Biochemist: The target is a PemK-like protein: MGGESLSEIKVNKDEIDIILDNTIQSITNFKKSVYGTGSESSKKVKNYLEWTTLKTEMIKNEDLFTIPDNKAPLIKRSYVHWVHFGFNVGKEFGGHHPAVILKETGDSVFVLPLSSGKIPLDKKGKPYCVDIPFVYDLAAIPRWANVLRIVCVSKMRLDFTSRTGRLQGKYMDAINEAMKKSGIKI

The starting design is a 63-residue minibinder: SLNAEIIEKLRPILSFLEGIVAAMPEPDYSSEAARLGTKPLSLKERIENVVHAIEDTIDDLEQ

In silico complex, binder last:
Amino acid sequence: MGGESLSEIKVNKDEIDIILDNTIQSITNFKKSVYGTGSESSKKVKNYLEWTTLKTEMIKNEDLFTIPDNKAPLIKRSYVHWVHFGFNVGKEFGGHHPAVILKETGDSVFVLPLSSGKIPLDKKGKPYCVDIPFVYDLAAIPRWANVLRIVCVSKMRLDFTSRTGRLQGKYMDAINEAMKKSGIKI
Amino acid sequence: SLNAEIIEKLRPILSFLEGIVAAMPEPDYSSEAARLGTKPLSLKERIENVVHAIEDTIDDLEQ
């Protein structure tokens, strides 16, 4: 009676379990590495873990993803949605920010993140920066954008639990001009 | 022209509303709910929407 086929039976299950154990150990070591450090390091671990949990749920449930009926007509150019950009590496852009939709492409959107405040002094006069002093239906604080941060993201990254805003035509025009001056076409 | 007549009527309304907004206290954005917009717009924010909608209309009529 043929020998046992342990390698065939266990290859995928054992491999996934080994990878998971390594992943858990790496995350555990990251958490331990901030013991006794300042609050900034602890906040970094917290933000990483919160995003990792959310991202895992997004991937696990992606076949169940739906867009709320009241939000679907607002996924179009000039509308501003809060977006989960995630927790990324190095100096890469991340976090939870409002972003204006520049173009919708089926399952994805091209978005331009908006930052709170005015253009920083070291970036004043740069052709890729735009002041956006007002966004309809969002908190009435000044914002600015760097068109070099335009990114295509899945609609799953849109935060439908937050209020949706809209840019005035003149600020959409300013963004178009900044893109043109920066050699960006989408 | 009709556009010029409409603009002439809209500018005093705009100025009046800007005066109202300028006199209103700033909303408190220290809470995350206020920043993220998970709670209703304040009265000041609602009037600011109207101010900017009038500005957009004037800009369109001038083109």
């Amino acid at each position: 009676m043929g020998g046992e086929s342990l390698s065939e039976i266990k290859v995928n299950k054992d491999e996934i379990d080994i990878i998971l154990d390594n992943t858990i150990q790496s995350i555990t070591n990251f958490k331990k590495s901030v013991y006794g450090t300042g609050s900034e390091s602890s906040k970094k671990v917290k933000n990483y873990l919160e995003w990792t949990t959310l991202k895992t749920e997004m991937i696990k449930n992606e076949d169940l993803f739906t867009i709320p009926d009241n939000k679907a007509p607002l996924i179009k150019r000039s509308y501003v949605h809060w977006v989960h950009f995630g927790f990324n590496v190095g100096k890469e852009f991340g976090g939870h920010h409002p972003a204006v939709i520049l173009k919708e492409t089926g399952d994805s959107v091209f978005v331009l993140p908006l930052s709170s405040g005015k253009i920083p002094l070291d970036k004043k006069g740069k052709p890729y920066c735009v002041d956006i002093p007002f966004v309809y239906d969002l908190a009435a604080i000044p914002r600015w954008a760097n068109v070099l941060r335009i990114v295509c993201v899945s609609k799953m990254r849109l935060d439908f639990t937050s209020r949706t805003g809209r840019l005035q035509g003149k600020y959409m025009d300013a963004i178009n001009e900044a893109m043109k001056k920066s050699g960006i076409k989408i | 022209s009709l556009n010029a007549e409409i603009i002439e009527k809209l500018r005093p309304i705009l100025s009046f509303l800007e005066g109202i907004v300028a006199a209103m206290p700033e909303p408190d954005y220290s809470s995350e709910a206020a920043r993220l917009g998970t709670k209703p717009l304040s009265l000041k924010e609602r009037i600011e929407n109207v101010v900017h909608a009038i500005e957009d209309t004037i800009d369109d009529l001038e083109q």

How does it sit?

Structural biologist: Every structure and binding effect here is computed, not measured. The binder's second helix and the following loop lie against target Trp82, His96 and Arg163, while its third helix runs along target Tyr136. Residues numbered up to 63 are the binder's in what follows; higher numbers are the target's.

Biochemist: What does His52Tyr do in the third helix?

Structural biologist: It scores below the starting design, which remains the parent, meaning our best so far. His52 rests against Phe134, Tyr136 and Gln168. Tyrosine may be too bulky there, but this candidate cannot be placed reliably.

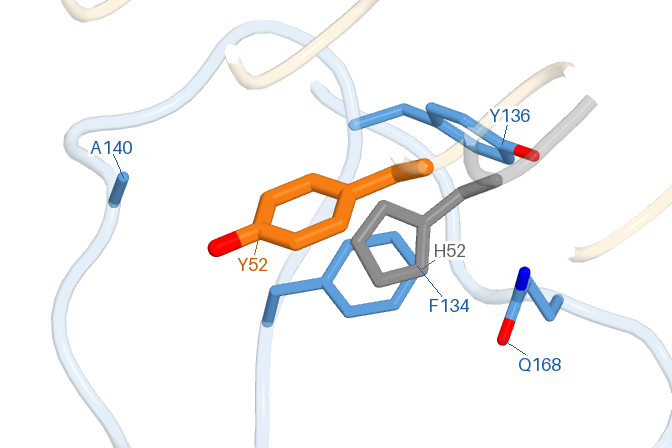
His52Tyr near Phe134, Tyr136 and Gln168, with the old side chain gray, the new orange and target residues blue. Throughout, dashed lines are the polar contacts of just the one model drawn; the description keeps to bonds found in a majority of the models.

Biochemist: And Leu36Arg, in the second helix?

Structural biologist: It is predicted to be beneficial and is kept. Arginine preserves leucine's packing against Trp82 and His96, adding a salt bridge to Asp159 and hydrogen bonds to Thr161, Ser162 and the Arg163 backbone. A long stem with a polar tip seems to suit this patch.

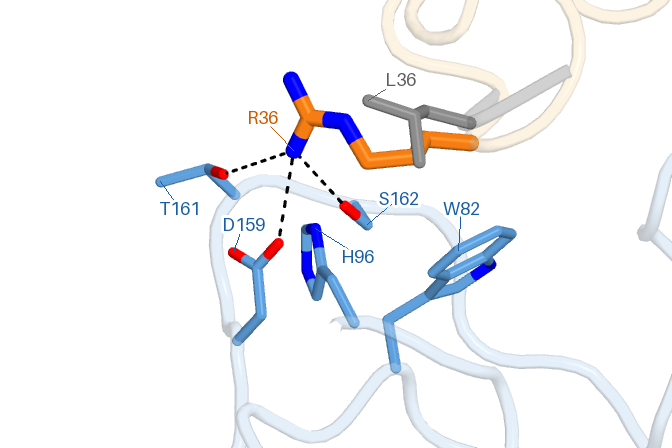
Leu36Arg beside target Trp82, His96 and Asp159.

Biochemist: Ser31Asp, Ala34Tyr and Glu45Asp together?

Structural biologist: That candidate scores far above the parent and replaces it. Tyr34 settles against Ala139, which alanine only grazed. Asp45 trades a salt bridge with Arg163 for packing against Ala140 and a hydrogen bond to its backbone. Position 31 makes no lasting contact. The credit cannot be divided among them.

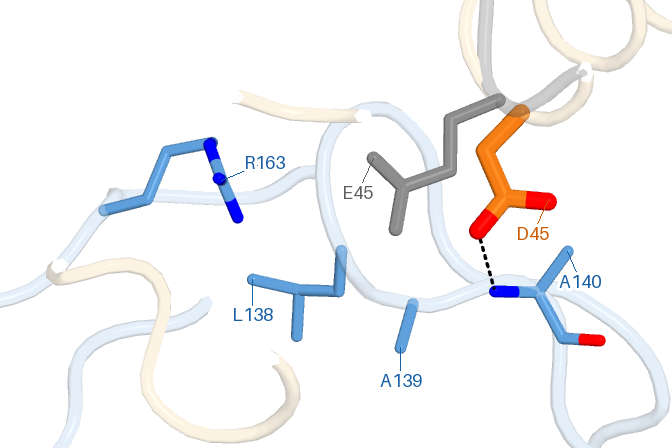
Glu45Asp with target Ala140 and Arg163.

Biochemist: What about Asp45His, Asn49Thr and Ala53Ser?

Structural biologist: They are strongly disfavored by the calculation, and no dependable pose emerges. In the parent, Asp45 and Asn49 hydrogen-bond to the backbone of Ala140 and Asp137, respectively; the replacements may lack the geometry for that.

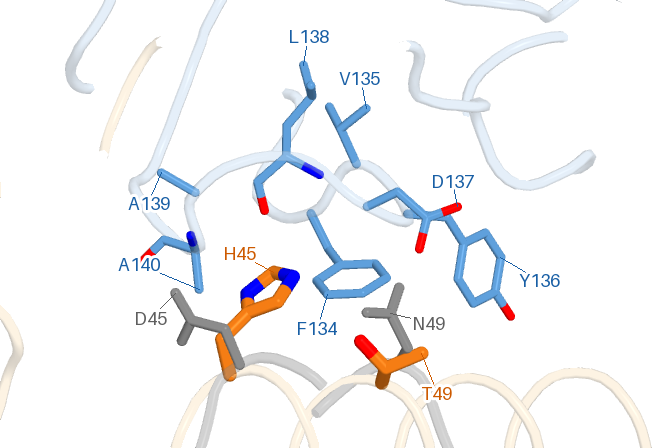
Asp45His and Asn49Thr along target Phe134 to Ala140.

Biochemist: Arg35Gln, Leu41Phe and Asp56Val?

Structural biologist: The predicted effect is strongly negative. Phe41, in the loop, touches more of the target than leucine, but Val56 cannot make aspartate's hydrogen bonds to Tyr136 and Gln168, and Tyr34 loses its packing. Those losses may outweigh the added surface.

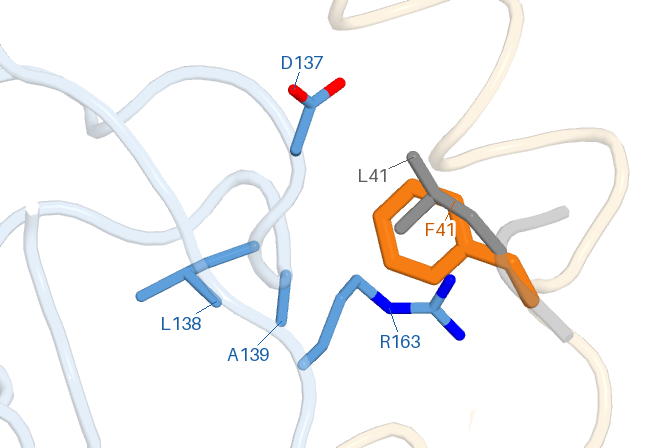
Leu41Phe near target Asp137, Leu138, Ala139 and Arg163.

Biochemist: How does His52Tyr fare on this parent?

Structural biologist: It scores far below. Tyr52 keeps Phe134 but loses Tyr136, as do Asn49, Ala53 and Asp56. The larger ring apparently dislodges the helix from that tyrosine.

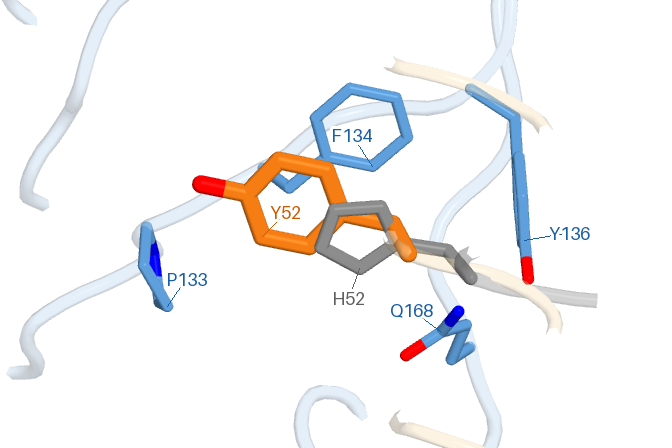
His52Tyr with target Phe134 and Tyr136.

Biochemist: Arg35Lys, Arg36Tyr and Asp45Glu?

Structural biologist: They are predicted to diminish binding sharply. Tyr36 retains Trp82 but gives up His96 and the Asp159 salt bridge, while Tyr34 slips off Ala139. Glu45 holds Ala140 as aspartate did, so the trouble may lie in the second helix.

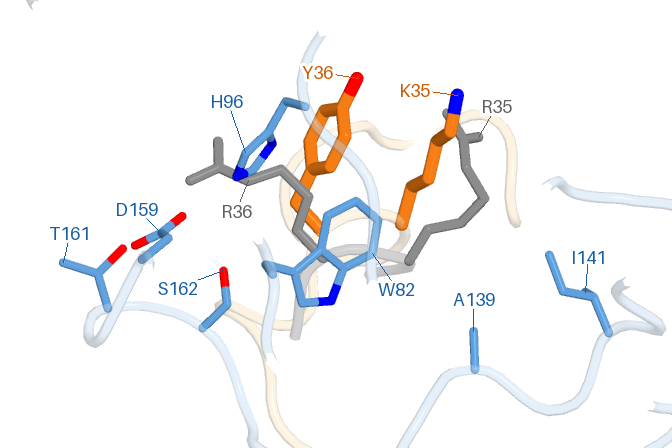
Arg36Tyr and Arg35Lys near target Trp82, His96 and Asp159.

Biochemist: What happens with Tyr34Met, Gly37Asn and Glu48Leu?

Structural biologist: The set is predicted to be deleterious. Asn37 adds hydrogen bonds to Arg163 and the Ala139 backbone, but Met34 only brushes Ala139, and Arg36 loses backbone bonds to Trp82 and Arg163. Position 48 stays peripheral. Filling the space beside glycine may displace its neighbors.

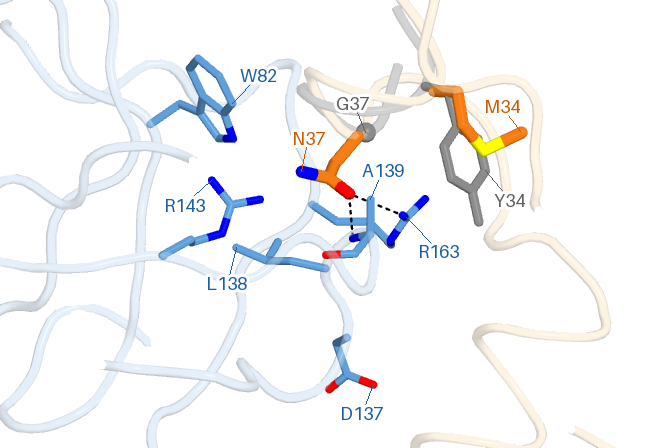
Gly37Asn and Tyr34Met by target Leu138, Ala139 and Arg163.

Biochemist: And Asp56Glu alone?

Structural biologist: This mutation is predicted to boost binding and is carried forward. Glutamate keeps the Tyr136 hydrogen bond and exchanges one with Gln168 for a salt bridge to Arg166. Its extra methylene probably supplies the reach.

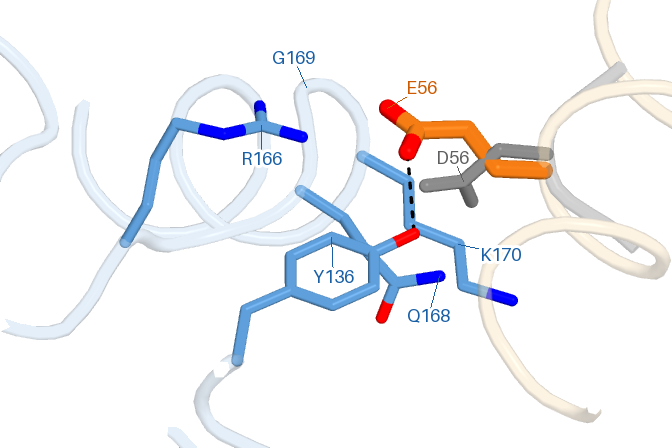
Asp56Glu among target Tyr136, Arg166 and Gln168.

Biochemist: Tyr34Leu, Arg35Tyr and Leu41Lys?

Structural biologist: This candidate scores far below the parent, with a placement too uncertain to explain why. It removes the ring lying on Ala139 and puts a positive charge where Leu41 met Asp137 and Arg163; either could hurt.

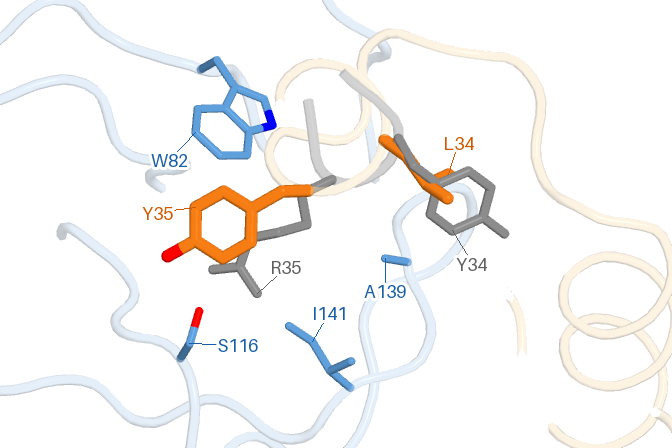
Arg35Tyr and Tyr34Leu laid onto the parent's pose, near target Trp82, Ala139 and Ile141.

Biochemist: What of Arg35Leu, Arg36Phe and His52Val?

Structural biologist: They are predicted to be neutral, so the parent stays. Phe36 still covers Trp82 and His96, Val52 still meets Phe134 and Tyr136, and position 35 remains marginal. Preserving that packing may suffice, though opposing effects could cancel.

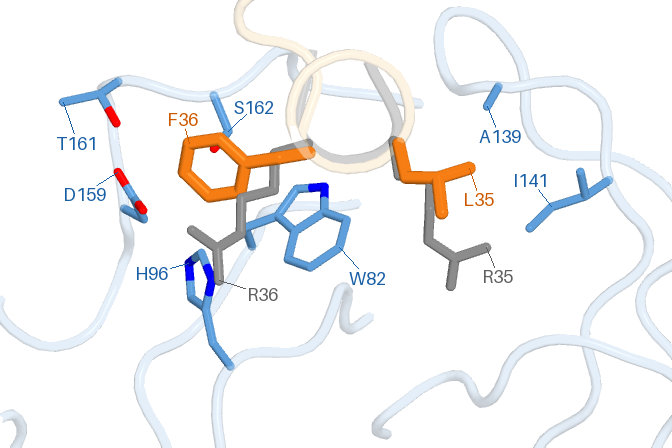
Arg36Phe and Arg35Leu beside target Trp82 and His96.

Biochemist: Tyr29Asp, Ala53Met and Glu56Asp?

Structural biologist: The calculation strongly disfavors them. Asp29 gives up the loop tyrosine's packing against Ala139 and Ile141, a nonpolar patch ill suited to a charge. Asp56 loses Arg166, and Asp59 its salt bridge to Lys170. Met53 gains packing against Tyr136, apparently without compensating.

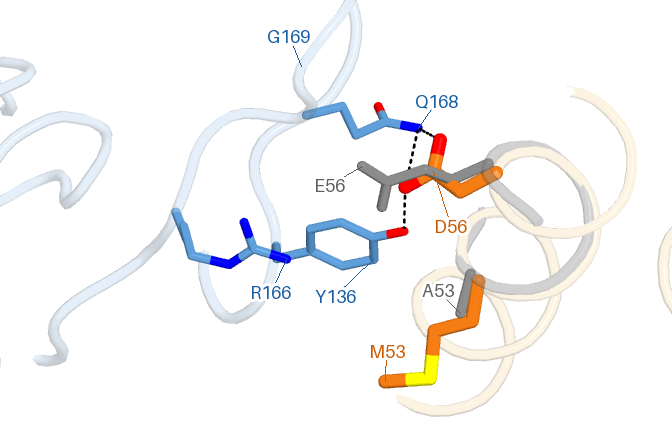
Glu56Asp and Ala53Met with target Tyr136, Arg166 and Gln168.

Biochemist: Arg36Glu, Glu48Leu and Asp60Asn?

Structural biologist: The predicted effect is positive, making this the parent. Arg36 was by now only packing against Trp82 and His96; glutamate does that too, and hydrogen-bonds to His96 and, through its backbone, Ser162. Leu48 loosens contact with Phe134 and Ala140, and Asn60 has no steady partner. Glu36 is a plausible contributor, but is not tested alone.

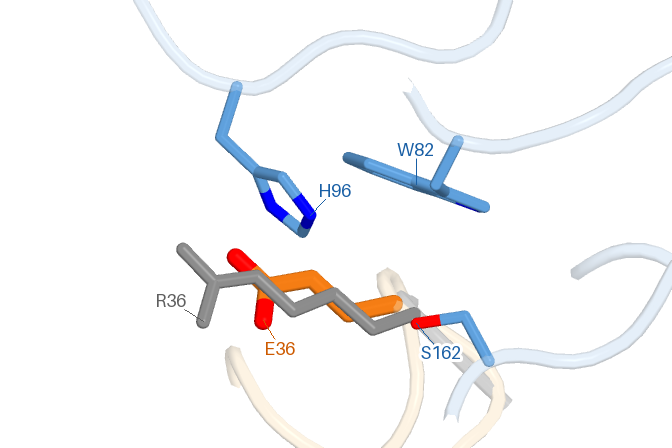
Arg36Glu near target Trp82, His96 and Ser162.

Biochemist: How about Arg35Lys, Gly37Glu and Ala53Ser?

Structural biologist: They score below the parent. Glu37 forms salt bridges with Arg143 and Arg163, yet Glu36 loses His96 and position 53 its backbone bond to Tyr136. Lys35 hardly engages. Again, a side chain at 37 may gain contacts at its neighbor's expense.

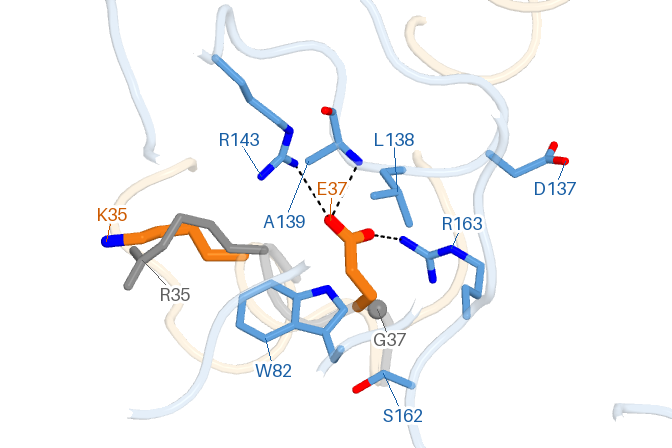
Gly37Glu and Arg35Lys by target Trp82, Arg143 and Arg163.

Biochemist: Glu26Asp, Tyr34Ala and Glu36Pro?

Structural biologist: They are predicted to be highly deleterious. Ala34 no longer reaches Ala139. Pro36 keeps the packing but loses the His96 hydrogen bond, and may strain the helix. Position 26 stays off the interface.

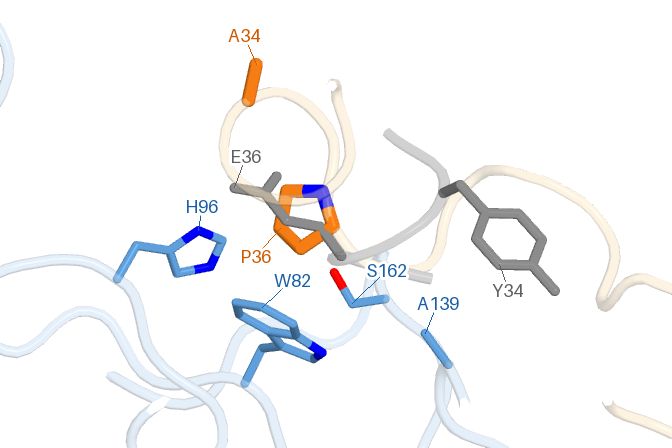
Glu36Pro and Tyr34Ala with target Trp82, His96 and Ala139.

Biochemist: Which design is best overall?

Structural biologist: The one carrying Ser31Asp, Ala34Tyr, Leu36Glu, Glu45Asp, Glu48Leu, Asp56Glu and Asp60Asn, which scores far above the start and has a confidently predicted interface: SLNAEIIEKLRPILSFLEGIVAAMPEPDYSDEAYREGTKPLSLKDRILNVVHAIEETIDNLEQ

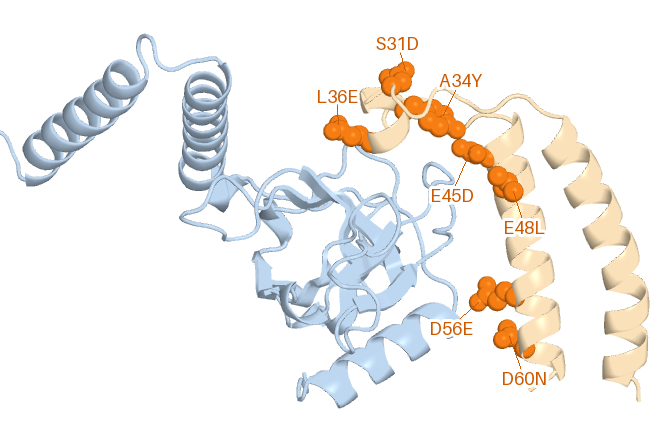
The final complex, with the target pale blue, the binder pale orange and changed side chains as orange spheres.

Biochemist: So what does this target want?

Structural biologist: The predictions favor a helix cradling target Tyr136 with Asn49, His52, Ala53 and Glu56, with acids at 56 and 59 reaching Arg166 and Lys170. They favor tyrosines at 29 and 34 over Ala139, Asp45 bonding to the Ala140 backbone, and Leu41 against Asp137 and Arg163. Position 36 accepts varied side chains that cover both Trp82 and His96, preferably with a hydrogen-bonding tip. They argue against tyrosine at 52 and, less certainly because those mutations came in groups, against replacing Gly37, removing either tyrosine, or putting a nonpolar residue at 56.